# Substitutions in a Minibinder Against a Polyhydroxyalkanoic Acid System Protein

The target is a polyhydroxyalkanoic acid system protein from Gammaproteobacteria.

Target sequence: MSSLCIKRQHTMAPDKLKSEVEALADKLVDKFGGSYQWEGDKIRYAYSGGVKASVACTPKDVQVDVELGMMMSMLKGKIKSEVEGYLDKHIT

Starting binder sequence: HEEERRRREEEELERIFERFMRRLRRYDPELYRLALRVHRKVHGIADDPYDIYANFAYLYYYYVRRRGGRRGVERYLRYLLRVLA

Predicted complex (target, then binder):
Amino acid sequence: MSSLCIKRQHTMAPDKLKSEVEALADKLVDKFGGSYQWEGDKIRYAYSGGVKASVACTPKDVQVDVELGMMMSMLKGKIKSEVEGYLDKHIT
Amino acid sequence: HEEERRRREEEELERIFERFMRRLRRYDPELYRLALRVHRKVHGIADDPYDIYANFAYLYYYYVRRRGGRRGVERYLRYLLRVLA
């Protein structure tokens, strides 16, 4: 199994951060498939082909944890690039 | 120890990958070309050759299943080409 953890600090209001994080989850669904749901201040994303992710929102940072199954492990770099690119562009 | 064990595992997975590709080249050249295209693209993005070999070894295991194996592998490879485009 492969995993990655991406964390960024922010100065955003909670509602604005959650909006941007939900847009990231929409982008993951568009690109890779699957679905997501909110659990409090955390999004849980899952694609049955072997991707599980959580996006945790706190007042000071956002953290994306991804676990990749065997069939998706070699896409780790691509997934990392997509997530980092989105966060770098949209999280302030 | 751990580094040595991982290197031995990678070598075993590489041998499995080579057997799979030889089988495809001989008996399923359409799927072989698809697998080669995916292999080329993932070499550009994978951090560790171990992950590539492990994935293809799993594909080989899936490919030899009686029902839906070949079709499942083809669908997965085409999915990868789409996401890697």

Every structure and every outcome below is computed; nobody has measured whether any of these designs binds.

## Step 1: I45V/L80K

It is through I45V/L80K that the starting design, our first current lead, is modified, and its predicted affinity for the target falls sharply. In the lead, binder I45 on helix 2 packs against target K78, and binder L80 on helix 4 packs against target L75. The model gives no reliable placement for either replacement. A plausible reason is that K80 sets a charge against a nonpolar leucine. The lead stays as it was.

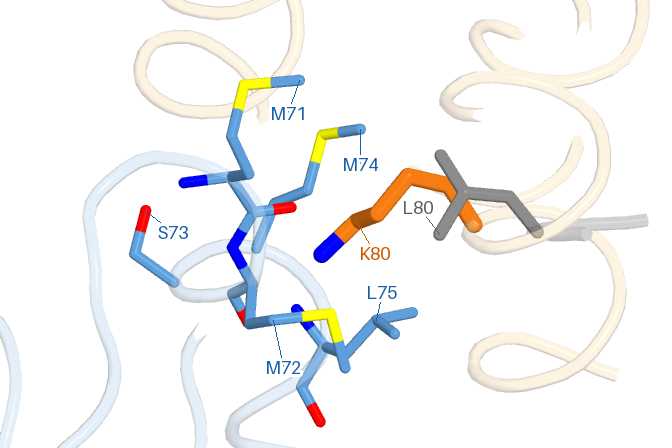
In this close-up of L80K, laid onto the earlier design's pose, the old side chain is gray, the new one orange, and target residues M71, M72, S73, M74 and L75 blue. Only one of the repeated predictions is pictured each time, with dashes for its possible hydrogen bonds; the discussion ignores those that don't recur across predictions.

## Step 2: V42S/F56Y

Computationally, the binder carrying V42S/F56Y binds comparably to the current lead. Binder V42 (helix 2) and F56 (helix 3) both pack on target M74. S42 now only grazes that methionine, while Y56 still packs on it. Elsewhere, binder V38 gains packing on M74, and the backbones of binder D51 and N55 hydrogen-bond to target S73, though N55's side chain loses its bond to the M70 backbone. These gains and losses may roughly cancel. The pair is not carried forward.

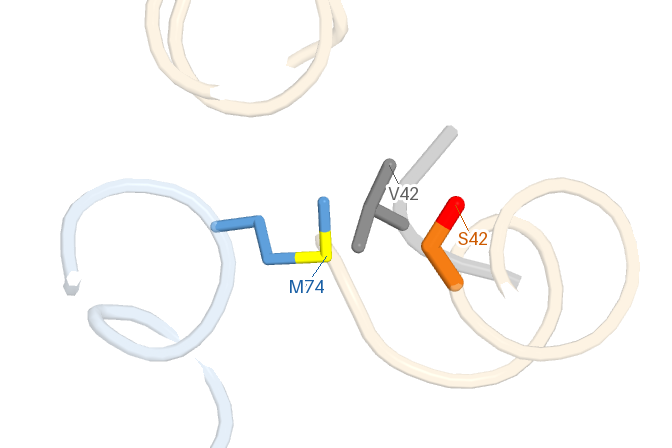
Close-up of V42S with target residue M74.

## Step 3: F56D/Y76F

Once F56D/Y76F is introduced, the predicted interaction between binder and target weakens. D56 keeps no steady contact with the target, where F56 had packed on M74. On helix 4, Y76 packs on target M71 and its side chain hydrogen-bonds to that residue's backbone; F76 keeps the packing, adds M72, and loses the bond. Binder N55 also loses its bond to the M71 backbone, despite new packing by L80 on M74 and V83 on L75. The charge of D56 probably suits M74 poorly, but Y76F may share the blame. The lead is unchanged.

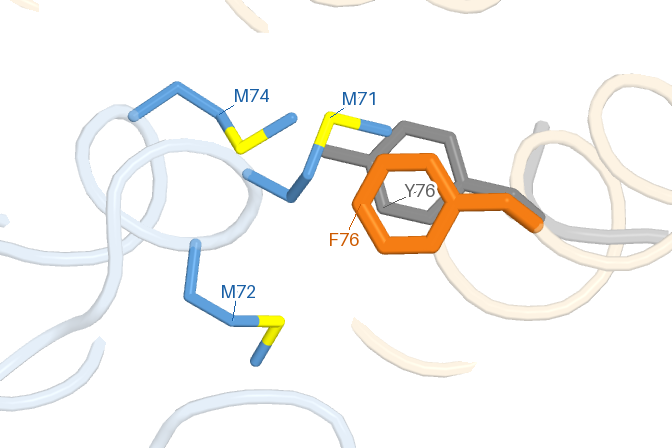
Close-up of Y76F with target residues M71, M72 and M74.

## Step 4: Y79F/L84F

My guess, from the computed ranking, is that Y79F/L84F weakens binding greatly. Both residues sit on helix 4. Y79 packs on target Y47 and M72, and its side chain hydrogen-bonds to the F32 backbone; L84 packs on target L75 and K78. Neither phenylalanine is placed with confidence. F79 has no hydroxyl, so it cannot replace that side-chain hydrogen bond, which may be part of the cost. Both changes are dropped.

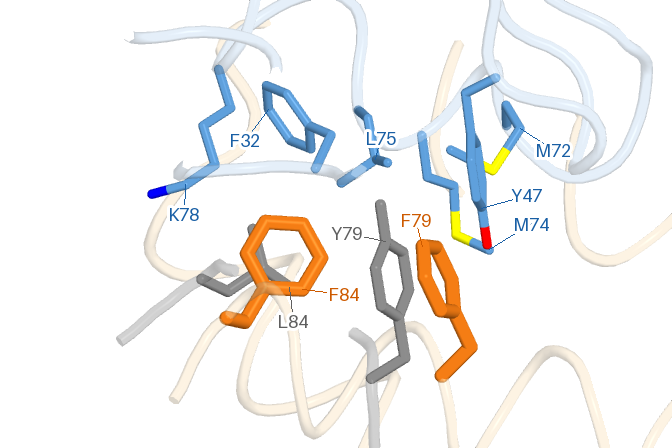
Close-up of Y79F and L84F with target residues F32, Y47, M72, M74, L75 and K78.

## Step 5: I45Q/F56E

I45Q/F56E, when placed in the current lead, is predicted to shift binding to the target unfavorably. Q45 loses the steady packing that I45 had on target K78. E56 still packs on target M74, as F56 did, and binder V83 gains packing on target L75. Retained contact is evidently not enough here; perhaps the charge of E56 sits badly against a nonpolar methionine. The lead remains in place.

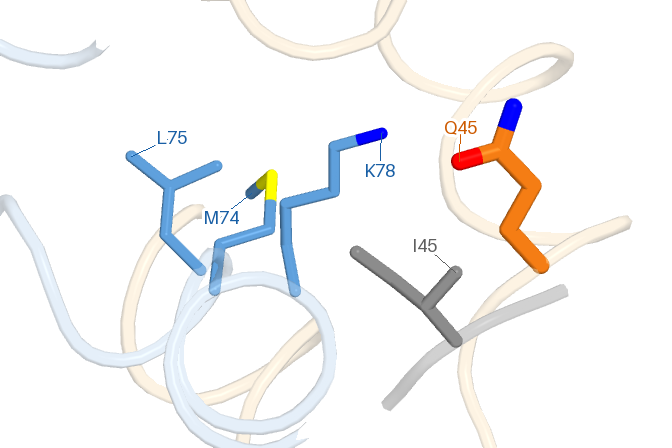
Close-up of I45Q with target residues M74, L75 and K78.

## Step 6: V83Q/A85L

It is through V83Q/A85L that the binder is modified, and its predicted affinity for the target falls. Binder V83, near the end of helix 4, packs on target F32 while its backbone hydrogen-bonds to K31. A85, in the loop at the chain's end, only grazes target K78. The new side chains have no dependable modelled position. Q83 may suffer from placing a polar group beside F32's nonpolar ring. Neither change is kept.

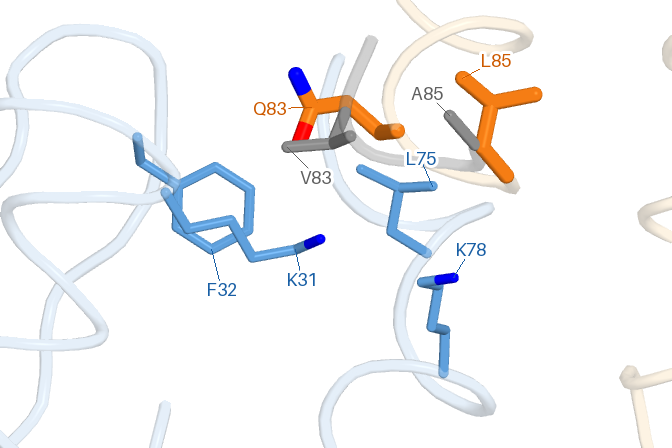
Close-up of V83Q and A85L with target residues K31, F32, L75 and K78.

## Step 7: N55Q/R82Y

Computationally, the binder carrying N55Q/R82Y binds far less favorably than the current lead. On helix 3, N55 packs on target M74, and its side chain hydrogen-bonds to the backbones of M70 and M71. R82, on helix 4, lightly touches target D30 and K31. Neither new residue can be placed securely. Q55 carries the same amide group as asparagine on a longer side chain, so size may be the difficulty. The lead stands.

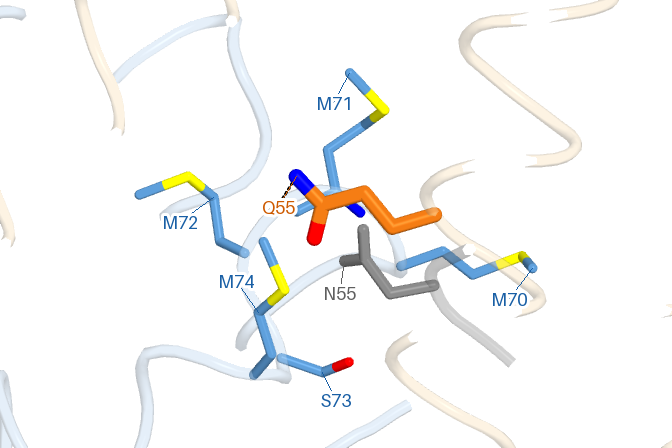
Close-up of N55Q with target residues M70, M71, M72, S73 and M74.

## Step 8: Y58V/V83Y

Once Y58V/V83Y is introduced, the predicted interaction between binder and target weakens severely. Binder Y58, on helix 3, packs on target M70 and M71. V83 packs on target F32, with its backbone bonded to K31. The contacts of V58 and Y83 cannot be read from the model. Tyrosine is much larger than valine and may not fit at position 83, although the pairing leaves Y58V equally suspect. Neither is carried forward.

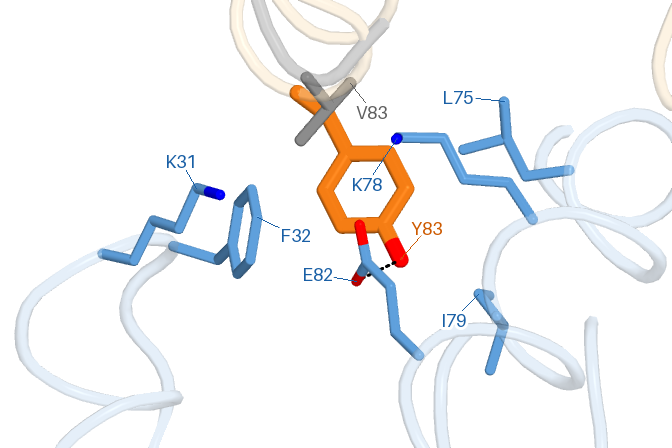
Close-up of V83Y with target residues K31, F32, L75, K78, I79 and E82.

## Step 9: Y76I/Y79I

My guess, again from computation, is that Y76I/Y79I weakens binding greatly. In the lead, the two helix 4 tyrosines use their side chains to hydrogen-bond to target backbone, Y76 at M71 and Y79 at F32, and both also pack on the target. Neither isoleucine has a trustworthy pose. Isoleucine's side chain cannot hydrogen-bond, so both bonds must go, which may contribute to the drop. The lead is retained.

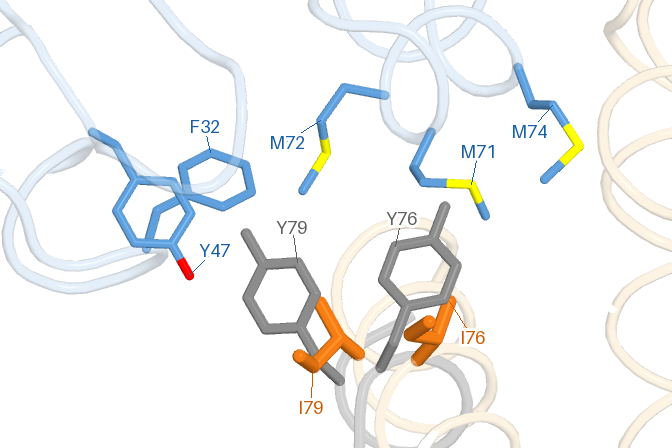
Close-up of Y79I and Y76I with target residues F32, Y47, M71, M72 and M74.

## Step 10: Y58F/V83K

Y58F/V83K, when placed in the current lead, is predicted to shift binding to the target unfavorably. F58 replaces a tyrosine that packs on target M70 and M71, and K83 replaces the valine that packs on target F32. The model settles on no clear position for either. K83 puts a positive charge where a nonpolar side chain had met F32, a likely but unisolated cause. Both are set aside.

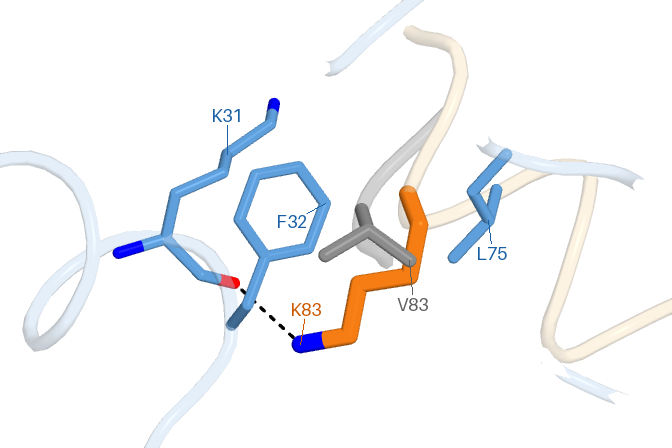
Close-up of V83K with target residues K31, F32 and L75.

## Step 11: Y76K/Y79A

It is through Y76K/Y79A that the binder is modified, and its predicted affinity for the target falls sharply. Y76 had packed on target M71, and Y79 on target Y47 and M72, each with a side-chain hydrogen bond to target backbone. Both replacements lack a confident placement. Alanine is too small to replace tyrosine's ring, so lost packing at position 79 is a reasonable suspicion. The lead is still the starting design.

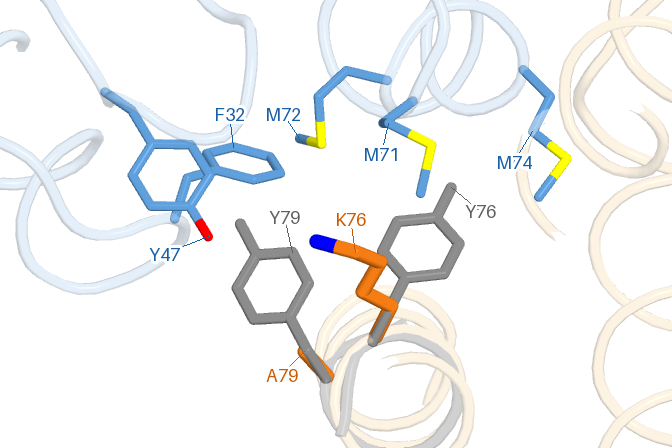
Close-up of Y79A and Y76K, laid onto the earlier design's pose, with target residues F32, Y47, M71, M72 and M74.

## Step 12: V42A/Y76L

Computationally, the binder carrying V42A/Y76L binds far more favorably than the current lead. A42 still packs on target M74, and L76 still packs on target M71 but gives up Y76's hydrogen bond. Binder V38 gains packing on M74, while D51 gains a side-chain hydrogen bond to target S2 and a backbone one to S73. Against that, N55 loses its bond to the M70 backbone, L59 its packing on M71, and V83 its backbone bond to K31. Leucine's nonpolar character suits M71, but the contacts do not explain so large a gain. Both substitutions enter the new lead.

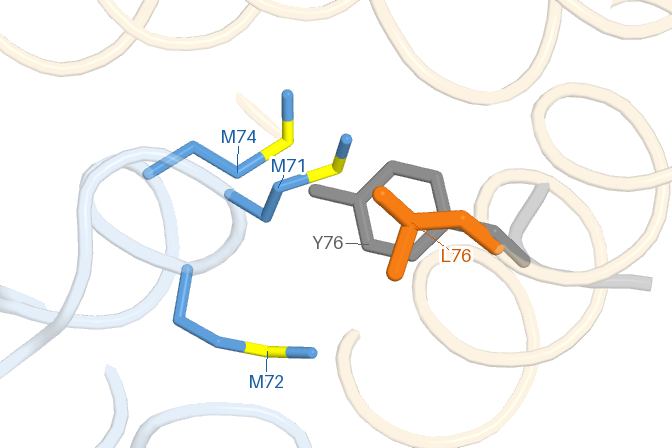
Close-up of Y76L with target residues M71, M72 and M74.

## Step 13: A46E/N55S

Once A46E/N55S is introduced, the predicted interaction between binder and target strengthens. In the loop after helix 2, A46 had no steady target contact; E46's side chain hydrogen-bonds to the G77 backbone, something alanine's cannot do. S55 keeps side-chain bonds to the backbones of target M71, S73 and M74 and adds M70, but no longer packs on M71. Binder L59 regains M71, while Y62 loses it and D51 loses its backbone bond to S73. The new bond at E46 may help, though N55S is not separated from it. Both join the lead.

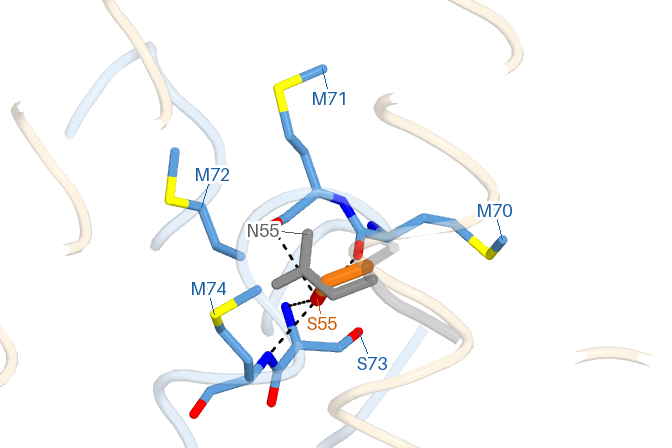
Close-up of N55S with target residues M70, M71, M72, S73 and M74.

## Step 14: D51N/L80Y

My guess, following the computed ranking, is that D51N/L80Y strengthens binding. On helix 3, N51 keeps D51's hydrogen bond to target S2 and packing on S73, and gains a backbone-to-backbone bond with M74. On helix 4, Y80 keeps L80's packing on target M74 and L75, trades M72 for M71, and adds a side-chain bond to the M71 backbone. Binder L59 loses M71, and A85 loses its backbone bond to K31. Tyrosine offers both a ring and a polar hydroxyl, a likely advantage at position 80. Both are carried forward.

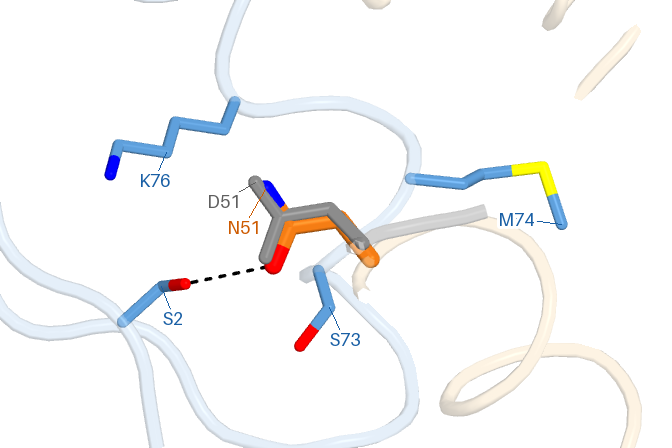
Close-up of D51N with target residues S2, S73, M74 and K76.

## Step 15: I52V/L84S

I52V/L84S, when placed in the current lead, is predicted to shift binding to the target very unfavorably. V52 (helix 3) grazes target M74 just as I52 did. S84 loses L84's packing on target L75 and only brushes K78. Binder A42 gains packing on M74, and S55 and L59 on M71, but N51 loses its backbone bond with M74, and Y80 both its bond to and packing on M71. Serine is small and polar, a poor match for L75. The lead is unchanged.

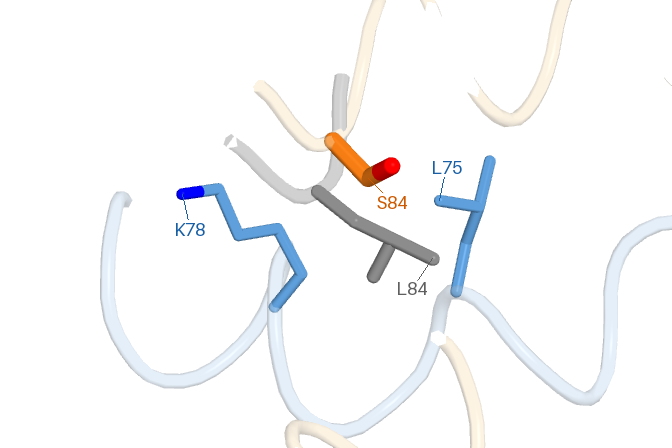
Close-up of L84S with target residues L75 and K78.

## Step 16: A42P/Y80F

It is through A42P/Y80F that the binder is modified, and its predicted affinity for the target falls. P42 loses A42's light touch on target M74. F80 packs on target M71, M72, M74 and L75, but without Y80's hydrogen bond to the M71 backbone. Binder I45 also loses its packing on K78, and E46 its bond to the G77 backbone. The missing hydroxyl at position 80 may matter, but proline tends to disrupt helices, so the cause stays open. Neither is kept.

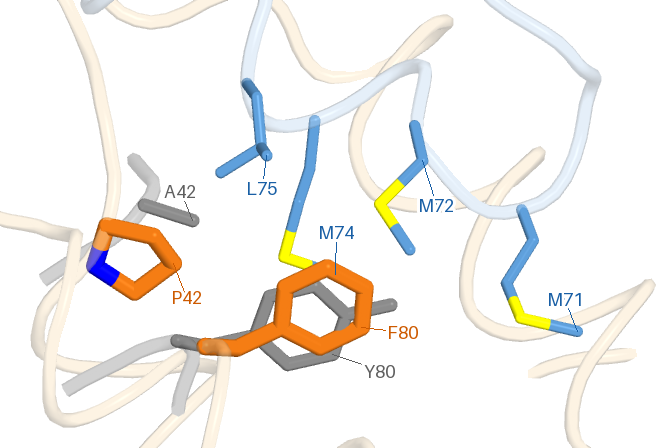
Close-up of Y80F and A42P with target residues M71, M72, M74 and L75.

## The overall best

The best-ranked design is the lead from step 14, predicted to bind far better than the start. It carries V42A, Y76L, A46E, N55S, D51N and L80Y.

Final binder sequence: HEEERRRREEEELERIFERFMRRLRRYDPELYRLALRVHRKAHGIEDDPYNIYASFAYLYYYYVRRRGGRRGVERLLRYYLRVLA

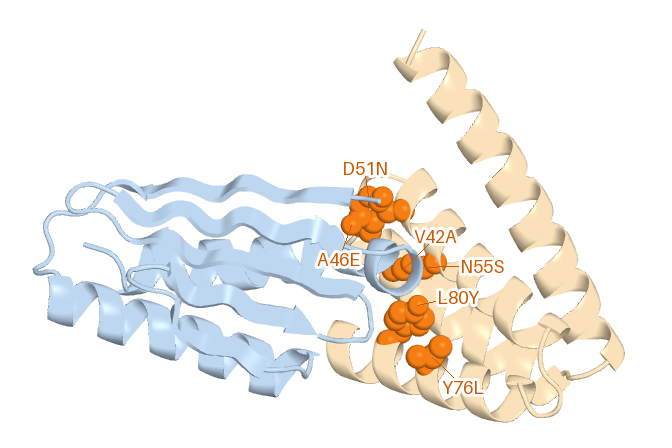
The whole final complex, with the target pale blue, the binder pale orange, and the side chains that differ from the start as orange spheres.

## What this target wants from a binder

The predictions favor a largely nonpolar binder surface against the target's methionine-rich stretch, M70 to M74, and neighboring L75, with polar side chains placed to reach exposed backbone. Since every step changes two residues, these lessons are tendencies, not isolated effects.

On binder helix 4, keep Y79: phenylalanine, isoleucine and alanine all accompany large predicted losses. Keep V83 small and nonpolar, since glutamine, tyrosine and lysine all appear in weaker designs. L84 seems to want to stay leucine, as phenylalanine and serine both fare badly in their pairs. Position 76 favors leucine over tyrosine in one pairing, while phenylalanine, isoleucine and lysine appear in losing ones. Position 80 favors tyrosine, which combines packing with a hydrogen bond; avoid lysine there.

On helix 3, position 55 favors a short polar side chain, serine or asparagine, over longer glutamine. N51 supports contacts with target S2, S73 and M74. Position 56 wants an aromatic ring, tyrosine ranking about level with phenylalanine, and not an acid. Y58 is best left alone, though both of its variants came with changes at V83.

On helix 2, alanine suits position 42, and proline is a risk. I45 is worth keeping, with some doubt, and E46 just beyond it offers a useful reach to the G77 backbone. Above all, avoid putting charge against the methionines, L75 or F32.